Engineer: What is the target?

Analyst: A GNAT family N-acetyltransferase from Maribacter, possibly just one domain of the protein.

Engineer: And the site?

Analyst: It spans a stretch of beta strand, two helical segments and the adjoining loops. All structures and binding outcomes here come from computation, not measurement.

Engineer: The target sequence is: MWPDFPMDFVKLKNDSDGKHFGIFTNEKIVSCISVFIAGDSAQFRKLATQPEYQRKGYAALLIKHVIHICFQMQVKRIWCNARIDKTHFYENFGMTKTNEFFTKADLEFVVMERIL

The starting minibinder is: ERYEVSDESFSVVAYKEGNNLYLSINTPSKRERLKVNASDGSLEIIRLEDGDLRLIAKRGDVRIMMIVSKNNPEDLFDFLSFVRLFFKSDILQ

Predicted complex (target, then binder):
Amino acid sequence: MWPDFPMDFVKLKNDSDGKHFGIFTNEKIVSCISVFIAGDSAQFRKLATQPEYQRKGYAALLIKHVIHICFQMQVKRIWCNARIDKTHFYENFGMTKTNEFFTKADLEFVVMERIL
Amino acid sequence: ERYEVSDESFSVVAYKEGNNLYLSINTPSKRERLKVNASDGSLEIIRLEDGDLRLIAKRGDVRIMMIVSKNNPEDLFDFLSFVRLFFKSDILQ
């Protein structure tokens, strides 16, 4: 799940359809996000922060950046597959739960979205 | 320190003067400049062997990084926005 090298992180995620952003300390990736924009809709994926660096605002920085990019690109809807136990975090950024729930890899998810 | 990378489709310049970081980006679609007060910061722009750009902003021990494909130079403006947010954030040490 976590890339071990900053350069490998970006090259492994170098998909022409996606944008990938990382935060690093001491040459180690500590938080990352990917965003995929299609038409007027954007999905962010793989928002993750290493456990030792959680609650330091890194994920918030990444989400704020992605939302800003989406505003600049005139994206009308952002969405993500959120773990059920993390929905409150996303609500801080104006995202709301939809009625789309599912289970994947033994974890429960809900689609969350924000209309821009 | 000053970094300057360009080709026929874009130019990007990054440097520090005094306590300010400057980033200037030009592409066919637009040009944009950023000035941030950052006595403890730096910017780096490195052209990789395949021609892609590695863009780094540092503040203390924390770095933000992205790779911009040489085929998608408009993504440089995403880096500019990222730098603006990074240096305005009070959540990083």
């Amino acid at each position: 799940m976590w890339p071990d090298f900053p350069m490998d992180f970006v090259k492994l995620k170098n998909d022409s359809d996606g944008k990938h952003f990382g935060i690093f300390t001491n040459e180690k990736i500590v938080s990352c996000i990917s965003v995929f924009i299609a038409g007027d809709s954007a999905q962010f994926r793989k928002l993750a922060t290493q456990p030792e660096y959680q609650r330091k605002g890194y994920a918030a920085l990444l989400i704020k950046h992605v939302i800003h990019i989406c505003f600049q690109m005139q994206v009308k809807r952002i969405w993500c597959n959120a773990r059920i136990d993390k929905t409150h975090f996303y609500e801080n950024f104006g995202m709301t739960k939809t009625n789309e729930f599912f289970t994947k890899a033994d974890l429960e998810f809900v689609v969350m979205e924000r209309i821009l | 320190e000053r970094y300057e990378v360009s080709d026929e489709s874009f130019s990007v310049v990054a440097y520090k003067e005094g306590n300010n970081l400057y980033l200037s980006i030009n592409t066919p679609s637009k040009r944009e400049r950023l000035k941030v007060n950052a006595s403890d910061g730096s910017l780096e722009i490195i052209r990789l062997e395949d021609g892609d750009l590695r863009l780094i902003a540092k503040r203390g021990d924390v770095r933000i990084m992205m790779i911009v494909s040489k085929n998608n130079p408009e993504d440089l403006f995403d880096f500019l926005s990222f730098v603006r947010l990074f240096f305005k954030s009070d959540i990083l040490q």

True or false: the binder replacement L48I is predicted to outperform this starting design.

Analyst: False, it is predicted to underperform. L48, on a binder strand, has no consistent target contact, and isoleucine only grazes target V10. The contacts don't explain the decline. The starting design remains the current lead.

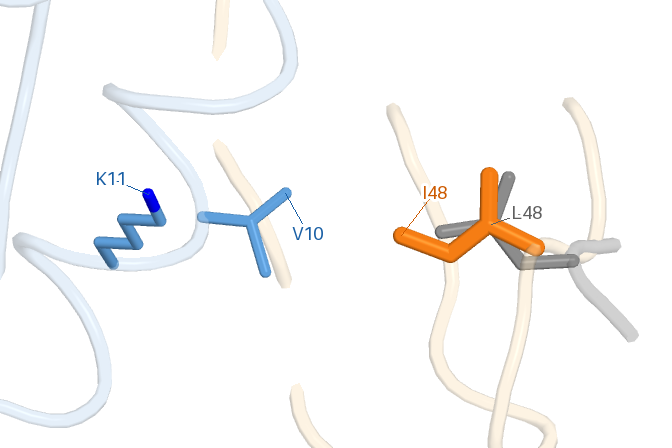
L48I near target V10 and K11, with the old side chain gray, the new one orange and target residues blue. Only one of the repeated predictions is pictured each time, with dashes for its possible hydrogen bonds; some don't hold up in repeat predictions, and the text doesn't count them.

Engineer: Is the I67L candidate a stronger or weaker binder than the current lead?

Analyst: Neither, it is predicted to be about on par. On the binder strand that pairs with the target, I67 rests against target V10, while leucine rests against K13. One nonpolar contact seems to stand in for another, and I67 stays.

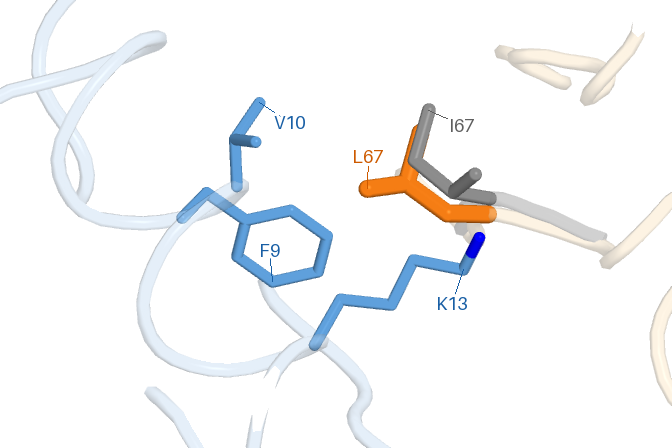
I67L with target F9, V10 and K13.

Engineer: How would binding shift with F82M?

Analyst: It is predicted to weaken sharply. F82, on the binder's helix, nestles against target F21, L62 and H65. With methionine, no reliable bound arrangement emerges. A flexible chain probably cannot replace the broad, rigid ring there, so F82 stays.

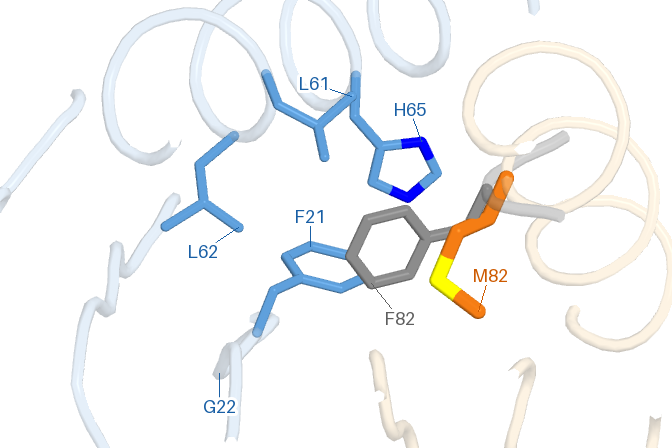
F82M with target F21, L61, L62 and H65.

Engineer: Is binding lost with D50T and I64N together?

Analyst: Yes, predicted binding declines steeply. Binder loop residue D50 forms a salt bridge with target K11, and strand residue I64 brushes target G22 and I23. The candidate has no dependable placement on the target. Losing the charge or putting a polar group beside the paired strands could each be responsible. Neither replacement is kept.

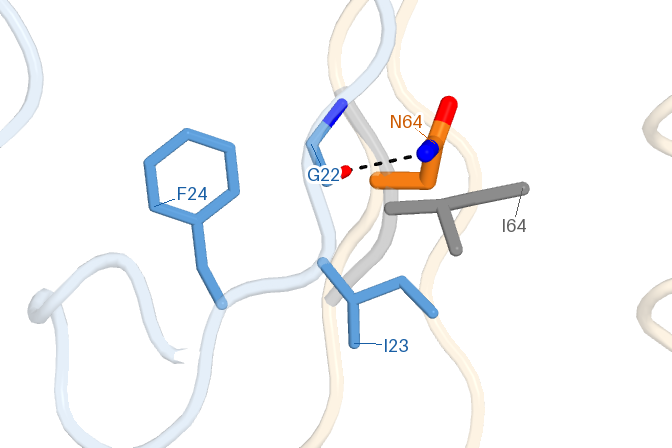
I64N with target G22, I23 and F24.

Engineer: True or false: F82I with S89T would outperform the current lead.

Analyst: False, it is predicted to fall far behind. The ring against target F21, L62 and H65 is gone, and binder loop residue S89, which skims target L61, gains a methyl group. How this candidate docks is uncertain. Ring loss is a plausible cause, though the pair cannot establish that. Both are dropped.

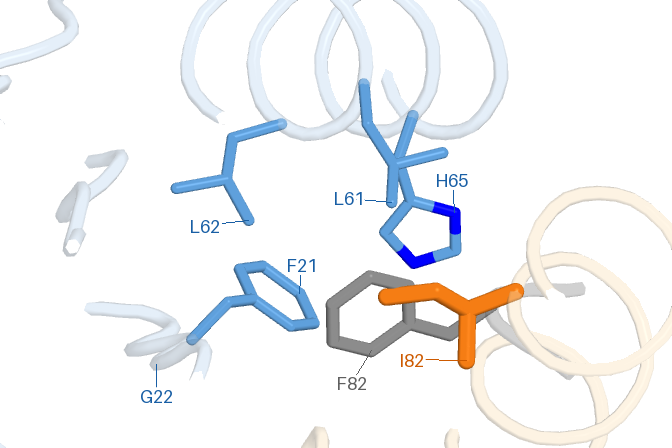
F82I with target F21, L61, L62 and H65.

Engineer: Does D61E with N72R make a stronger or weaker binder?

Analyst: Stronger, in the prediction. Both are in binder loops. D61 has a backbone hydrogen bond to target T25, whereas E61 only lightly touches F24, T25 and N26. N72 has no lasting contact, but the longer arginine hydrogen bonds to the backbone of target S16 and G18. Those bonds may help, though the two replacements aren't separated here. This candidate becomes the current lead.

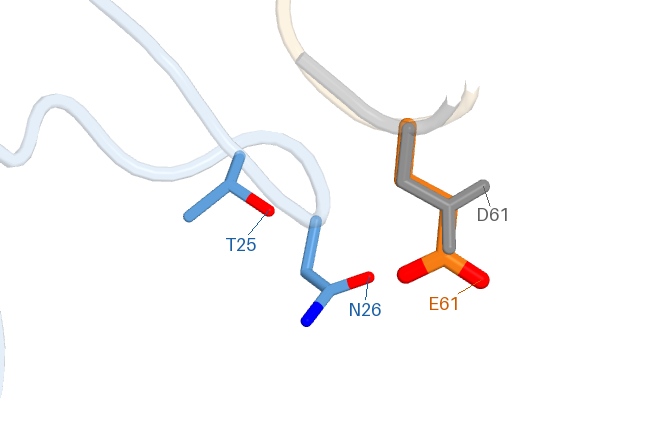
D61E with target T25 and N26.

Engineer: How would binding shift if the binder then took on R72Y?

Analyst: It would probably not shift, by the prediction. Tyrosine gives up the hydrogen bonds to target S16 and G18 and lies against D15 and S16 instead. Ring packing apparently compensates. R72 stays.

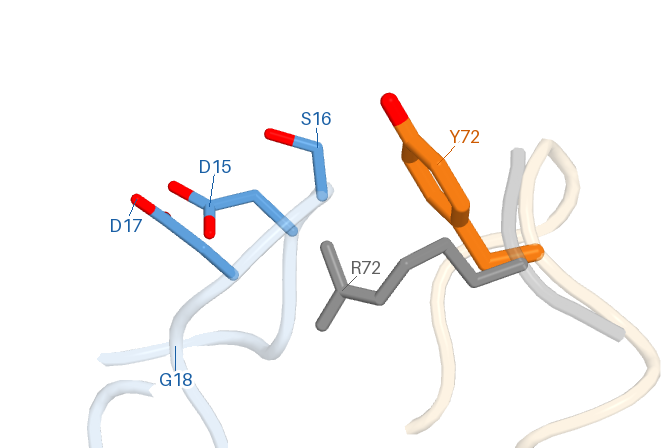
R72Y with target D15, S16, D17 and G18.

Engineer: Is binding lost with R63Y and F82Q?

Analyst: Yes, the predicted loss is large. Binder strand residue R63 pairs backbone to backbone with target F24 and forms a salt bridge with E27. F82 here contacts target F21, L61, L62 and H65. Tyrosine removes the charge, glutamine brings a polar amide to a largely nonpolar patch, and no convincing complex results. Either could be the cause, and neither is kept.

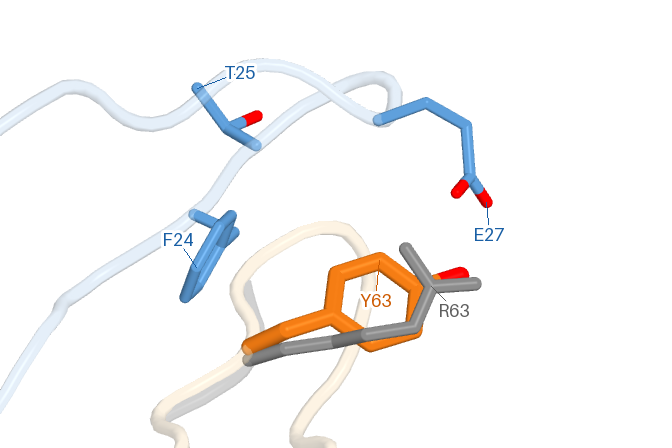
R63Y, overlaid on the earlier design's pose, with target F24, T25 and E27.

Engineer: True or false: R72E would outperform the current lead.

Analyst: False, it is expected to underperform. Glutamate cannot donate arginine's hydrogen bonds to the backbone of target S16 and G18, and it finds no stable contact. Nearby target D15 and D17 may also repel it. Since neutral tyrosine holds level, engaging this loop seems to matter more than being positive. R72 stays.

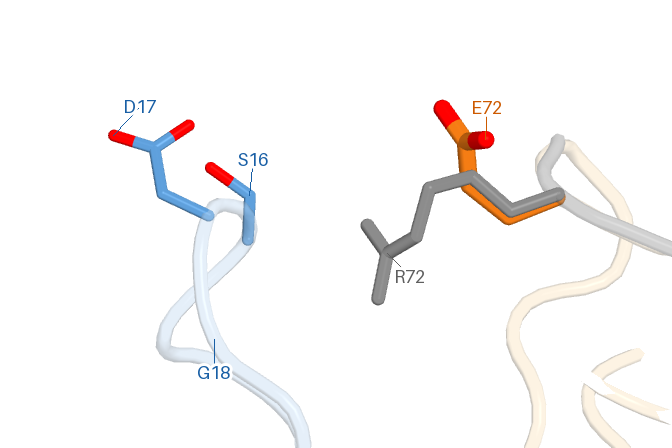
R72E with target S16, D17 and G18.

Engineer: Is the M65E candidate stronger or weaker?

Analyst: It is predicted to be stronger. On the binder's pairing strand, both residues lie against target F9 and F24 and share a backbone hydrogen bond with G22. Elsewhere, binder L48 gains packing on target K13, and binder R63 on target F24. A charge beside two rings is no obvious improvement, so the benefit may come from that neighboring adjustment. This is now the current lead.

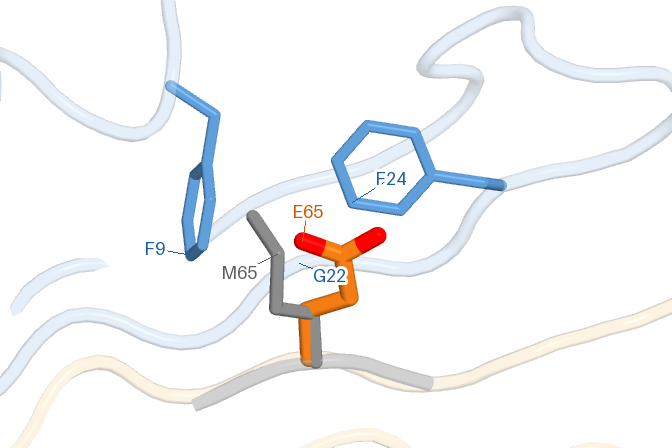
M65E with target F9, G22 and F24.

Engineer: How would binding shift with F82N and I91M?

Analyst: It is expected to weaken greatly. F82 covers target F21, L62 and H65, while binder loop residue I91 leans on target Y58 and L61. The candidate settles into no trustworthy position. Small, polar asparagine seems a poor substitute for the ring, but methionine's share is unknown. Both are discarded.

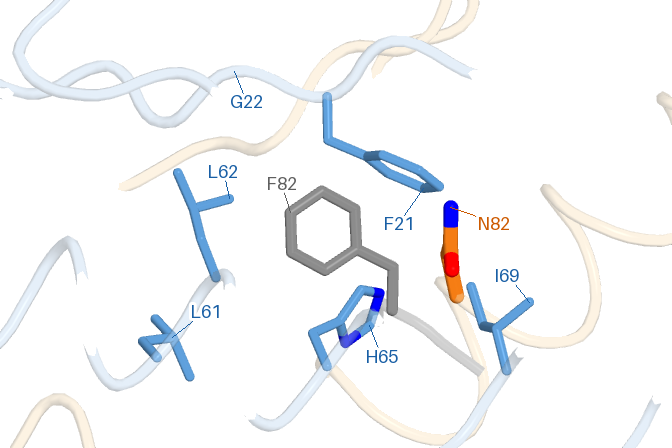
F82N with target F21, L62, H65 and I69.

Engineer: Is binding lost with I64V?

Analyst: No, predicted binding is preserved. Valine is one carbon shorter, still suits a strand, and grazes target G22 and I23 just as isoleucine does. With nothing gained, I64 stays.

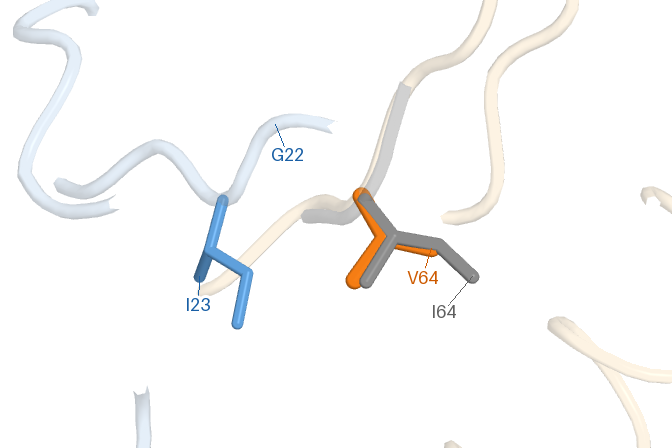
I64V with target G22 and I23.

Engineer: True or false: F82I alone would outperform the current lead.

Analyst: False, it is predicted to do far worse. Isoleucine keeps contact with target F21 and H65 but trades L62 for I69. Binder L85 slips from target L61 and K64 toward H68, and binder I64 picks up target I23 and L62. The interface apparently rearranges around the smaller side chain without making up for the ring. Being hydrophobic seems insufficient, and F82 stays.

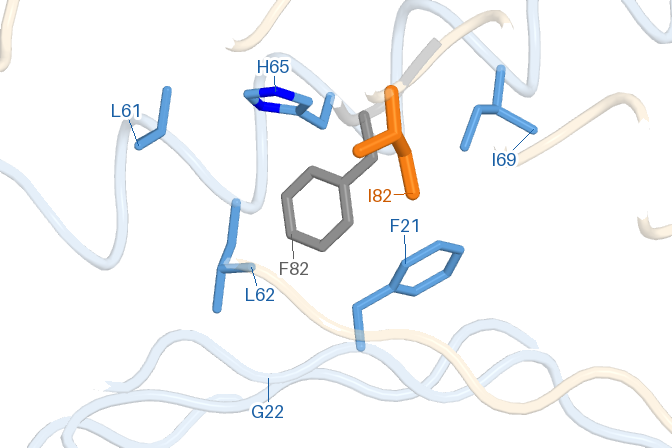
F82I with target F21, L62, H65 and I69.

Engineer: Is the L92F candidate stronger or weaker?

Analyst: Stronger, as modelled. Near the binder's end, neither L92 in the current lead nor the new phenylalanine holds a target contact. Binder S89 gains packing on target L61, while binder L85 loses target L61 and K64. The effect may be indirect, and these contacts don't clearly account for it. L92F joins the current lead.

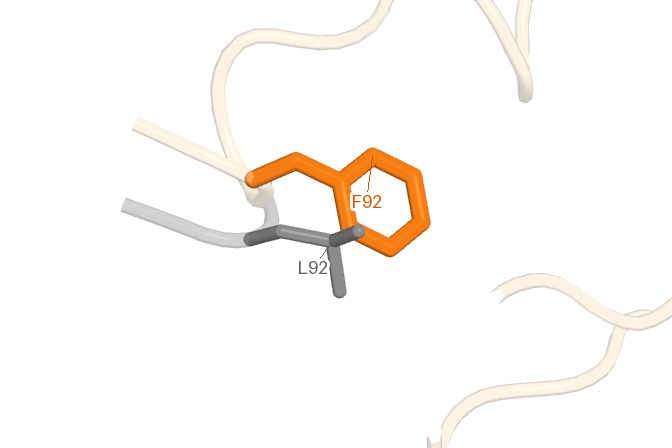
L92F, with no target residue close enough to draw.

Engineer: How would binding shift with F82H?

Analyst: It is predicted to weaken drastically. Where phenylalanine meets target F21, L62 and H65, histidine yields no well-defined docking. It is aromatic but smaller and more polar, which suggests that a ring alone is not enough. F82 stays.

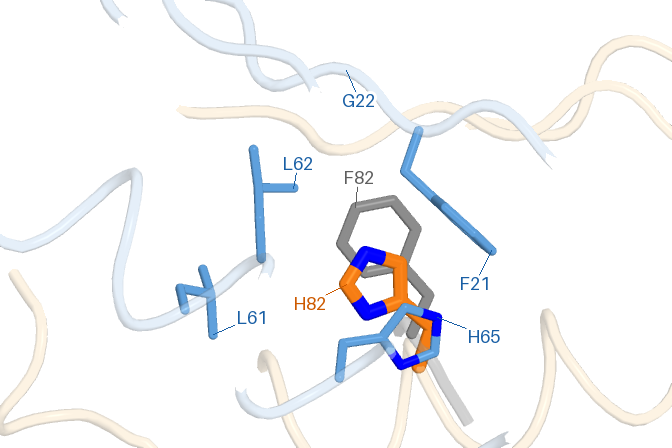
F82H with target F21, L61, L62 and H65.

Engineer: Is binding lost with I64V, now that the current lead has F92?

Analyst: No, it is again predicted to hold. Isoleucine skims target G22 and I23, and valine sits more firmly on I23, without a clear benefit. I64 is retained.

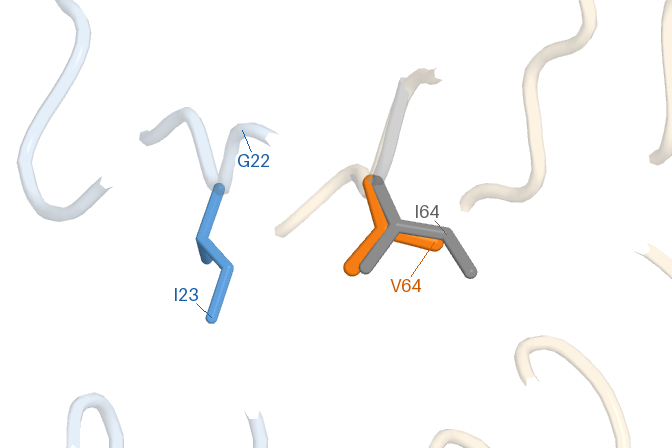
I64V with target G22 and I23.

Engineer: True or false: I56S would outperform the current lead.

Analyst: True, it is predicted to outperform it. Neither residue at this binder strand position makes a persistent target contact. Binder E61 gains a backbone hydrogen bond with target N26, while binder S89 loses target L61. The smaller serine may let the binder's sheet settle differently, though that is only an inference. I56S is carried forward.

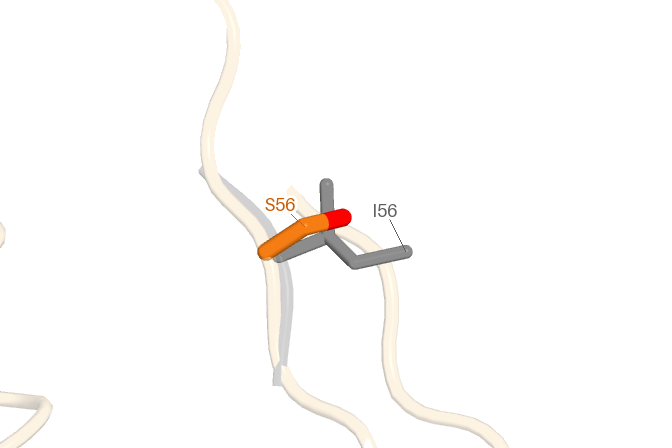
I56S, with no target residue close enough to draw.

Engineer: Which design is best overall?

Analyst: That candidate, carrying I56S, D61E, M65E, N72R and L92F. It is predicted to bind far better than the start, with a confidently modelled interface.

Its sequence is: ERYEVSDESFSVVAYKEGNNLYLSINTPSKRERLKVNASDGSLEIIRLEDGDLRLSAKRGEVRIEMIVSKNRPEDLFDFLSFVRLFFKSDIFQ

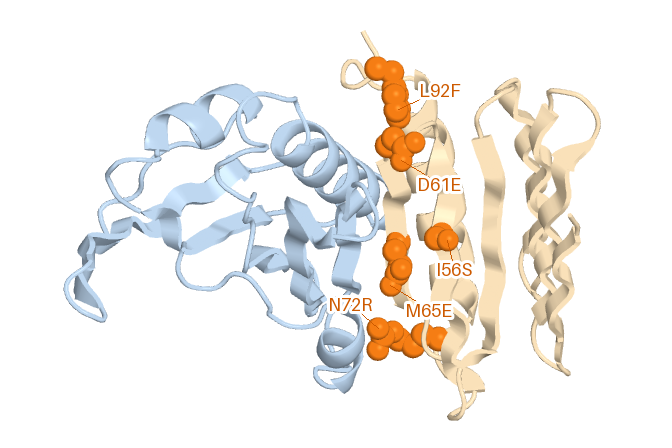
The whole final complex, target pale blue and binder pale orange, with side chains that differ from the start as orange spheres.

Engineer: What does this target want from a binder?

Analyst: The predictions favor a paired strand beside a hydrophobic anchor. Binder E61, R63 and E65 make backbone hydrogen bonds with target N26, F24 and G22, and binder M66 packs on target F21. The anchor is binder F82, a large nonpolar ring against target F21, L62 and H65, with binder L85 and I91 extending the packing along the target's helix.

Around that core, the final model has complementary charges: binder D50 and D52 with target K13, D75 and D78 with target K19, and R63 with target E27. Binder position 72 does best reaching the loop around target S16, with arginine or tyrosine. Isoleucine or valine serves at binder position 64, and isoleucine or leucine at 67. Binder S56 and F92 are favored too, seemingly indirectly.

The predictions argue against glutamate at binder position 72, isoleucine at 48 and, above all, giving up F82. Methionine, isoleucine and histidine there each weaken predicted binding severely on their own.